Side-chain swaps in an antibody Fv against a cupin domain protein

The starting design was an antibody Fv placed against loops and neighbouring strands of a cupin type-2 domain-containing protein from Verrucomicrobiota. All structures, and the effect of each swap on binding, were computed rather than measured.

Target sequence: MSFLNLEQLPFVGMSYEFAGEKQGAPFSAYIVTAKPGQGPPLHTHPYVEVAFTLEGCATITVGEETHEVNDGGIVVIPANTPHRFVNTGDATLRQIGIHASPRFIQTNLA

Starting design: VH: QVQLVQSGAEVKKPGASVKVSCKASGYIYEYMYIHWVRQAPGQGLEWMGYIRLSRGKAKYNEKFKGKATMTSDTSASTAYMELSSLRSDDTAVYYCARMKGPGFLGWAYWGQGTTVTVSS VL: DIVMTQSPSTLSASVGDRVTITCKASQSIDKDLAWYQQKPGKAPKLLISDASTLQSGVPSRFSGSGSGTEFTLTISSLQPDDFATYFCQQAKGTPYTFGQGTKLEIK

The two are predicted to dock like this:
């Protein structure tokens, strides 16, 4: 039985990390709190990711496509697909990135 | 060195218009926003809107739609705000402001302010 | 629109005093709050972002706290340079809004 508060999770870079393997869950999640201009480098995962933009404005690149998304935007990122986002808004970006794996696995692209 | 330099003070008659400029220099980044803030004499601060400097995309406080028009000249790194149909209650100091850079919040850099006086 | 209410509107204090200014939001703004100092004839100066993050070059006697709807700015030992007007500003979303200001005066 686990009742958690967001602030009990590790905060790394711009995100709280929910590691499913530590919590007995079959998935992991980043709870993103990115300041304007923040975002990860271009990268891939060997599993699907679904990003839910809750507040703010992100420019998201998936494969060769780049789109601005706002509140309520949902992006499905297929396995092994290069992607990234950047907070291109003027306020904090709040996003949940669900990773279909109990462990975070990331390959950064040069 | 990061600076925002605004155009000089203006005295206008009611019904006229005025265009205030805000020239950004130093470090300038993609997706940088210039905010416009009004301060009437002896009053507090009021956000009027912003413009994305490089792409000219503006968003307005609803209160100032129709009054303010925000534009930019990307090649000159300059944001503009035009106030139309001026009235005496448009008399104020108008500031531009921006964030420090990617990964920061709060408006760390402000222009010196432009006093606009509307008098009959 | 998110209404920001500061208290007190005017605060009289002496050099060396500890002072606290409160800012209340009409709805939760998480930690998306900035504090500015303004002296007559000058542009506002950013003191604190993200409710508690002290800006570079700002003296350590300034501190901020709070989250949700209630926030405080504290000056632990007033100096002559601190007599000014202070504004809070919510940075959660547009239209961005400021508190009405707190004038800190010499007693």
């Amino acid at each position: 039985m686990s009742f958690l508060n967001l602030e009990q999770l590790p905060f790394v870079g711009m995100s709280y990390e929910f590691a499913g393997e530590k919590q007995g869950a079959p998935f992991s999640a980043y709870i993103v709190t990115a300041k304007p201009g923040q975002g990860p480098p271009l990268h891939t995962h060997p599993y699907v990711e679904v990003a839910f933009t809750l507040e703010g404005c992100a420019t998201i690149t998936v494969g060769e496509e780049t789109h601005e998304v706002n509140d309520g935007g949902i992006v499905v990122i297929p396995a092994n697909t290069p992607h990234r986002f950047v907070n291109t808004g003027d306020a904090t970006l709040r996003q949940i990135g669900i990773h279909a794996s109990p462990r975070f696995i990331q390959t950064n692209l040069a | 060195q990061v600076q925002l330099v605004q155009s000089g003070a203006e005295v206008k008659k009611p019904g006229a218009s005025v265009k205030v400029s805000c020239k950004a220099s130093g470090y300038i980044y993609e997706y940088m926003y210039i905010h416009w803030v009004r301060q009437a004499p002896g009053q507090g601060l009021e956000w009027m809107g912003y413009i994305r400097l490089s792409r000219g995309k503006a968003k307005y406080n609803e209160k100032f739609k129709g009054k303010a028009t925000m534009t930019s000249d990307t090649s000159a790194s300059t944001a503009y705000m035009e106030l139309s149909s001026l009235r005496s209650d448009d008399t104020a100091v108008y500031y531009c402001a921006r964030m420090k850079g990617p990964g920061f919040l709060g408006w760390a850099y402000w222009g010196q302010g432009t006093t606009v006086t509307v008098s009959s | 629109d998110i209404v920001m209410t500061q208290s007190p509107s005017t605060l009289s204090a002496s050099v060396g005093d500890r002072v606290t200014i409160t800012c209340k939001a009409s709805q939760s703004i998480d930690k998306d709050l900035a504090w500015y100092q303004q002296k007559p004839g000058k542009a506002p100066k950013l003191l604190i972002s993200d409710a508690s993050t002290l800006q570079s070059g700002v003296p350590s006697r300034f501190s901020g706290s709070g989250s949700g709807t209630e926030f405080t700015l504290t000056i632990s030992s007033l100096q002559p340079d601190d007599f000014a007007t202070y504004f809070c500003q919510q940075a959660k979303g547009t239209p961005y809004t400021f508190g009405q200001g707190t004038k800190l005066e010499i007693k």

Numbering runs sequentially along each chain, and residues without a VH or VL label belong to the target. VH Tyr31, VH Tyr33, VH Tyr50 and VL Tyr96 gathered around the target loop from Thr88 to Asp90, while CDR-H3 lay against Lys35, Pro36 and Gly37. Salt bridges joined VH Arg52 and VH Lys57 to Glu68, VL Asp30 and VL Asp32 to Arg94, VL Asp50 to Lys35, and VL Lys92 to Glu55.

The first design tried VH L105Q in CDR-H3; predicted binding dropped sharply. The leucine had rested against Lys35 and Pro36, and with glutamine the Fv could not be placed reliably. A polar amide is probably a poor partner for a proline ring and the hydrocarbon stem of a lysine.

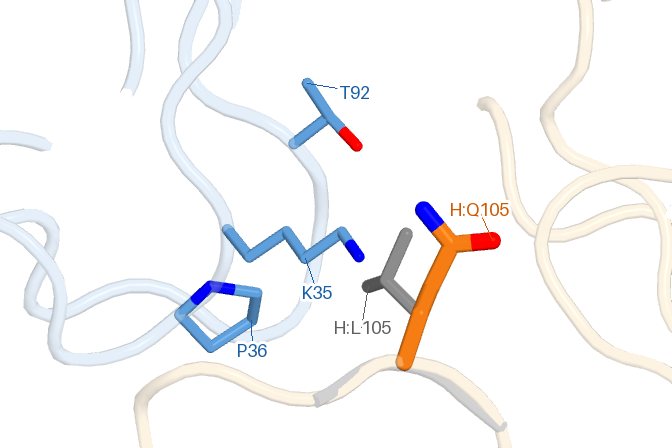
VH L105Q is overlaid on the earlier pose near Lys35, Pro36 and Thr92, with the old side chain gray, the new one orange and target residues blue. Only one of the repeated predictions is pictured each time, with dashes for its possible hydrogen bonds; only those that persist from model to model count as bonds in the text.

The VL D32Y variant, modelled with the target, appeared to be a far weaker binder. This CDR-L1 aspartate had paired with Arg94, and no dependable complex emerged with tyrosine. Lost charge, added bulk or both may have been responsible.

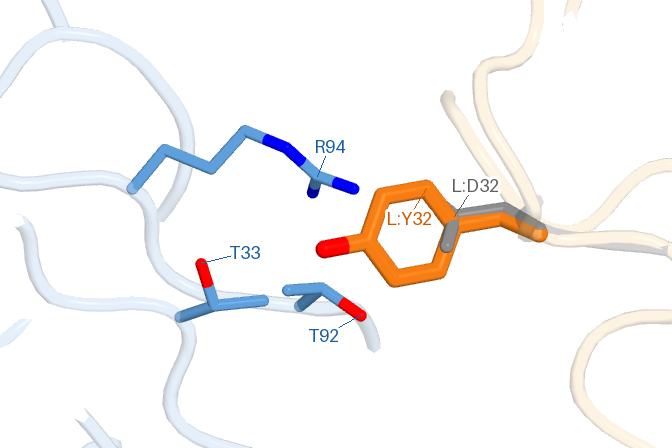
VL D32Y is overlaid on the earlier pose near target Thr33, Thr92 and Arg94.

VH L105F greatly lowered predicted affinity and left the binding geometry uncertain. Phenylalanine is also hydrophobic, so the surface at Lys35 and Pro36 seemed to favor leucine's smaller, branched shape over a flat ring.

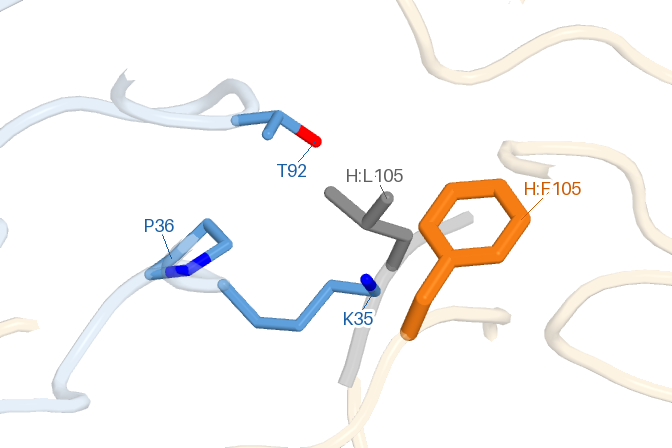
VH L105F is shown with target Lys35, Pro36 and Thr92.

The next design combined VH R52K and VH G103N; binding fell steeply, according to the model. The CDR-H2 arginine had engaged both Glu68 and the Thr88 backbone, and the CDR-H3 glycine had formed a backbone-to-backbone hydrogen bond with Pro36. The new contacts could not be trusted. Lysine offers fewer hydrogen-bonding options than arginine, and asparagine is less flexible than glycine, but the two effects could not be separated.

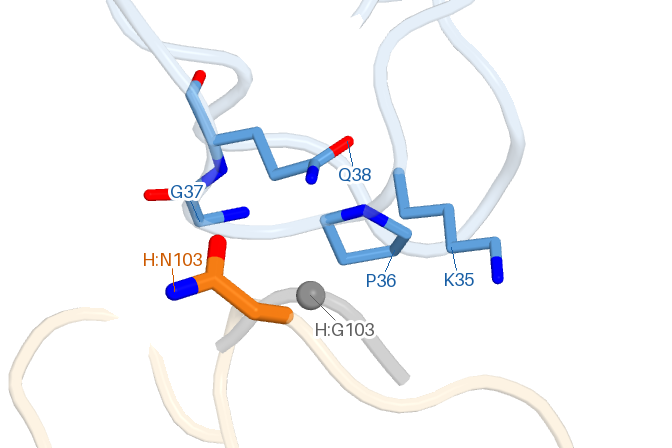
VH G103N is overlaid on the earlier pose near target Lys35, Pro36, Gly37 and Gln38.

Modelled in complex, the VL D32E variant seemed a much weaker binder, with no well-defined placement. Glutamate kept the charge that had paired with Arg94, which suggested that its extra methylene was hard to accommodate in this background.

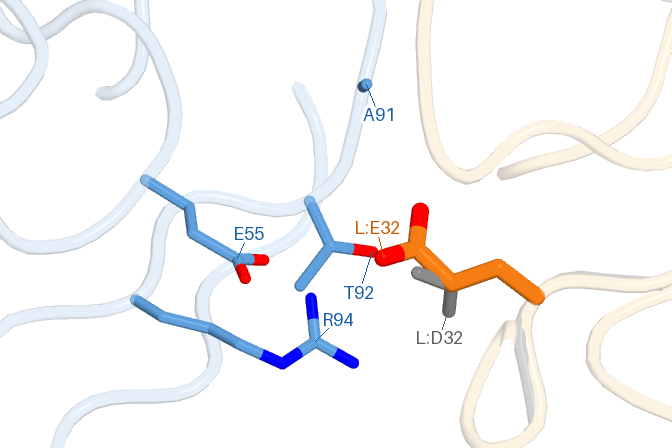
VL D32E is overlaid on the earlier pose near target Glu55, Ala91, Thr92 and Arg94.

VL D30Y in CDR-L1 raised predicted affinity and replaced the starting design as the running best. The aspartate had formed a salt bridge with Arg94 but also lay near the negative charge of Glu55. Tyrosine kept the packing against Arg94 and hydrogen-bonded to Glu55, so relief of repulsion plausibly outweighed the lost bridge. Elsewhere, VL Lys92 no longer sat near the like-charged Arg94, and VH Arg52 lost its bond to the Thr88 backbone.

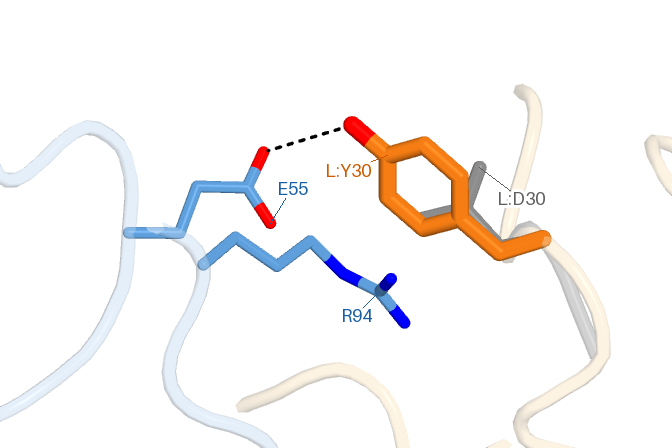
VL D30Y is shown with target Glu55 and Arg94.

VH G103Q and VL G93M were tried together on that design; computed binding dropped heavily, and no reliable arrangement was found. The VH glycine had bonded to the Pro36 backbone, whereas the VL glycine, in CDR-L3, had only grazed target Ala91. Either new side chain could have crowded the interface or reshaped its loop.

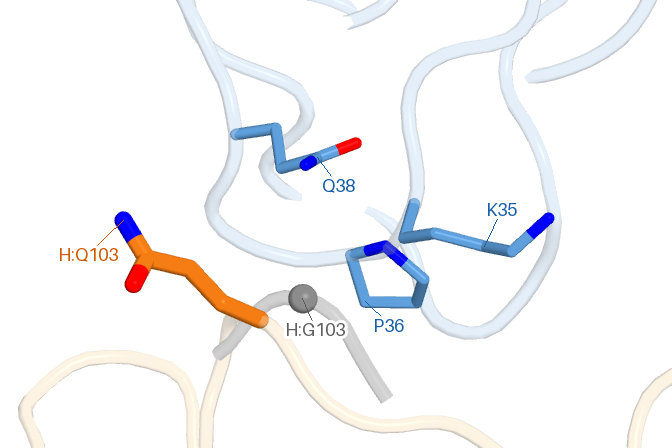
VH G103Q is overlaid on the earlier pose near target Lys35, Pro36 and Gln38.

The VH G103P variant was modelled as a far weaker binder, without a convincing fit to the target. Proline lacks an amide hydrogen and restricts the backbone, and either property could have disrupted the glycine's bond with Pro36.

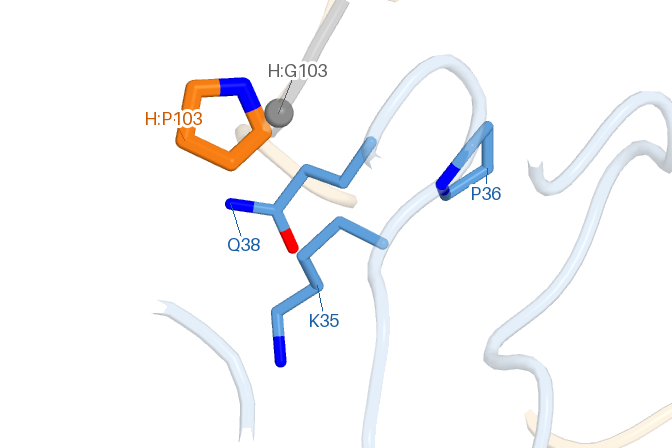
VH G103P is overlaid on the earlier pose near target Lys35, Pro36 and Gln38.

VH M99L in CDR-H3 increased expected affinity and joined VL D30Y in the running best. Both side chains lay against Pro36, and VL Tyr96 lost a hydrogen bond to the Asp90 backbone, so the contacts did not explain the gain. Leucine, being less flexible, may have cost less to hold in place.

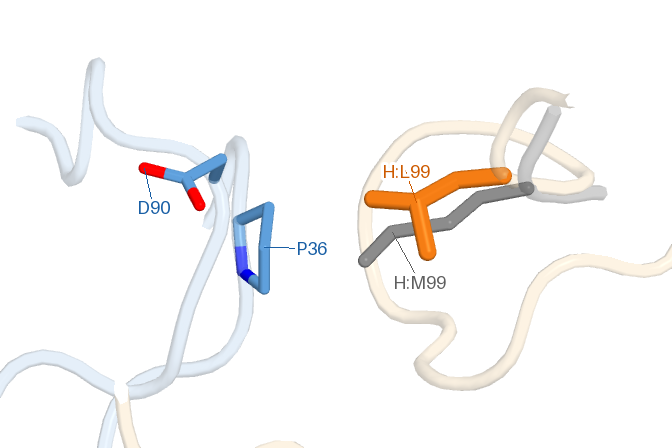
VH M99L is shown with target Pro36 and Asp90.

With VH A58T in CDR-H2, binding held about steady in the model. Neither alanine nor threonine made a lasting contact with the target, and the swap was not kept.

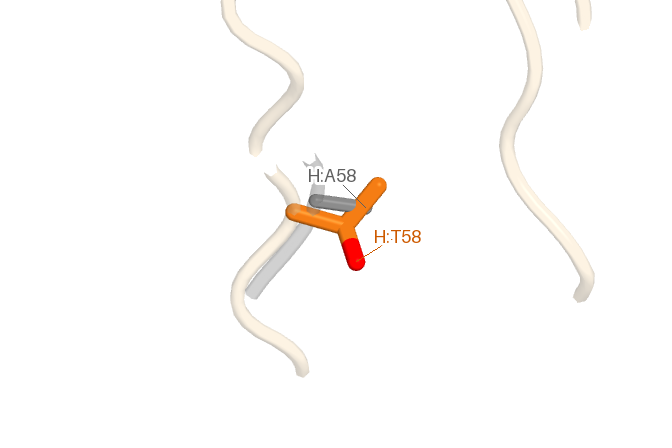
VH A58T is shown, with no target residue close enough to draw.

The VH L105F variant, now modelled on the updated running best, appeared to bind far more weakly. Phenylalanine made no persistent contact in place of leucine's packing against Lys35 and Pro36, and VL Tyr96 stopped packing against Asp90. A poor fit at one loop may thus have disturbed another.

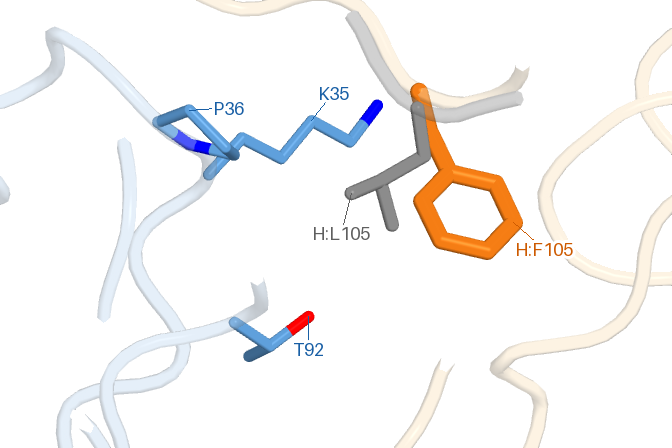
VH L105F is shown beside target Lys35, Pro36 and Thr92.

Pairing VH L105Y with the reversion VL Y30D cut predicted affinity severely and left the complex poorly defined. The design gave up both the leucine against Lys35 and Pro36 and the tyrosine against Arg94. Earlier results made both swaps suspect, though their shares were unknown.

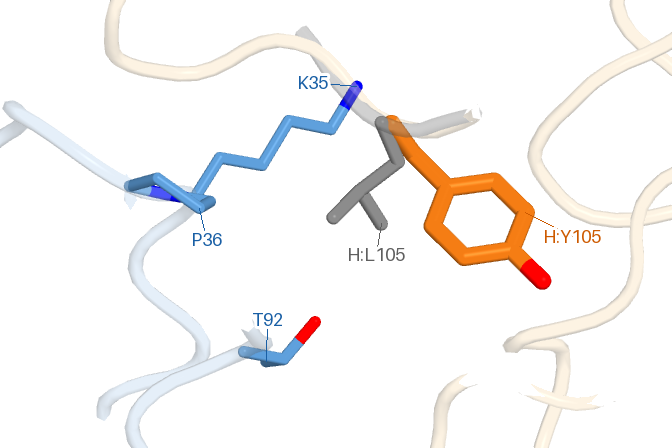
VH L105Y is overlaid on the earlier pose near target Lys35, Pro36 and Thr92.

Another design tried VH R55D in CDR-H2 with VL A91H in CDR-L3; predicted binding rose, and both entered the running best. VH position 55 had no stable target contact before or after, and the VL histidine, like the alanine, only brushed target Ala91. Elsewhere, VH Leu105 gained packing against target Ala91 and VL Asp32 gained a hydrogen bond to Thr92, while VH Tyr50 lost its hydrogen bond to Asp90 and VH Pro102 its packing against Gly37. The benefit was possibly indirect and could not be assigned to either swap.

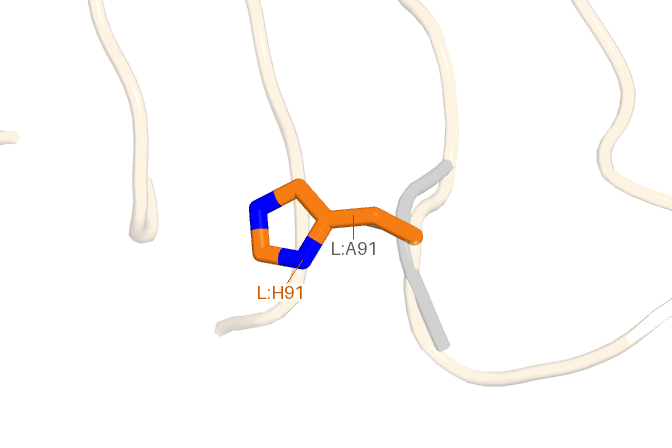
VL A91H is shown, with no target residue close enough to draw.

The VL G93S variant, modelled with the target, seemed to bind about as well as the running best. Where glycine had by then no consistent contact, serine lightly touched Glu55, and the adjacent VL Lys92 gained packing against that residue. A small side chain was apparently tolerated, but it was not carried forward.

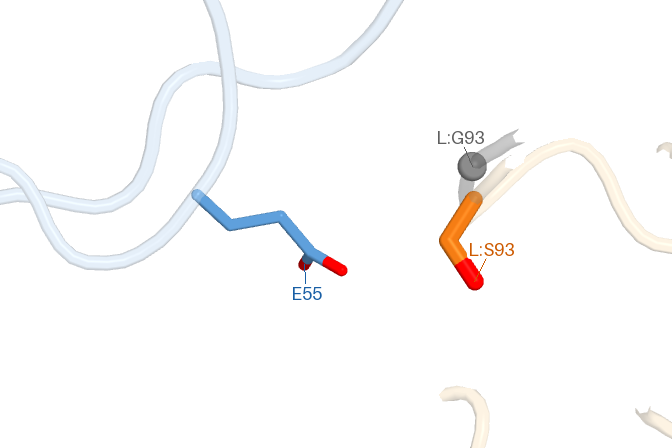
VL G93S is shown with target Glu55.

VL D32E, applied to the running best, left predicted affinity essentially unchanged and was not retained. Glutamate preserved both the Arg94 salt bridge and the Thr92 hydrogen bond. Its large penalty in the starting design suggested that tolerance of the longer acid depended on the surrounding residues.

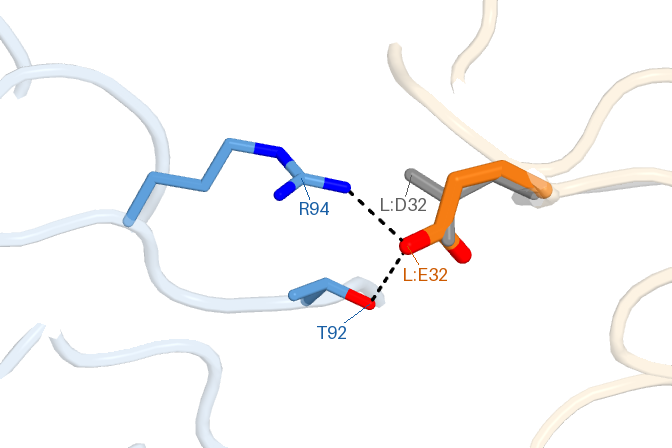
VL D32E is shown with target Thr92 and Arg94.

The best design overall carried VH R55D, VH M99L, VL D30Y and VL A91H. It had a confidently modelled interface and was predicted to bind far better than the start.

Final design: VH: QVQLVQSGAEVKKPGASVKVSCKASGYIYEYMYIHWVRQAPGQGLEWMGYIRLSDGKAKYNEKFKGKATMTSDTSASTAYMELSSLRSDDTAVYYCARLKGPGFLGWAYWGQGTTVTVSS VL: DIVMTQSPSTLSASVGDRVTITCKASQSIYKDLAWYQQKPGKAPKLLISDASTLQSGVPSRFSGSGSGTEFTLTISSLQPDDFATYFCQQHKGTPYTFGQGTKLEIK

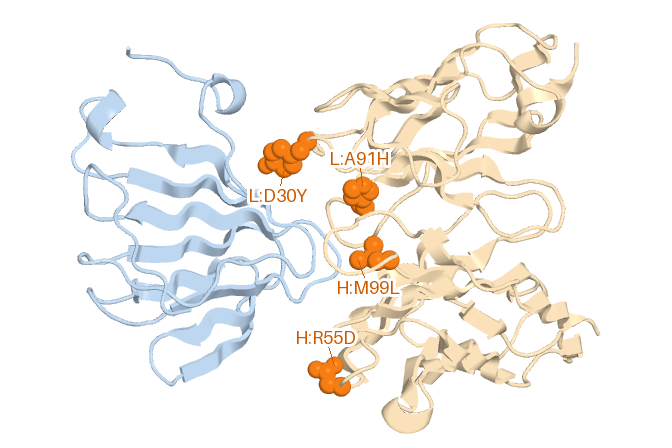
The final complex is shown with the target pale blue, the binder pale orange and side chains that differ from the start as orange spheres.

Against this target, the predictions favored branched aliphatic packing around Pro36, supplied by VH Leu99 and VH Leu105, with VH Gly103 bonding to the target backbone. Near Arg94 they favored an acid at VL 32, aspartate being the safer choice, and a neutral tyrosine at VL 30, although its hydrogen bond to Glu55 did not persist. The best design also kept the tyrosines around Thr88 to Asp90, basic residues facing Glu68 and Glu55, and an acid facing Lys35, none of which was varied alone. The predictions argued against glutamine or aromatic rings at VH 105, tyrosine at VL 32, an acid at VL 30 beside Glu55, and proline at VH 103, where other replacements fared poorly too but were tested only alongside a second swap.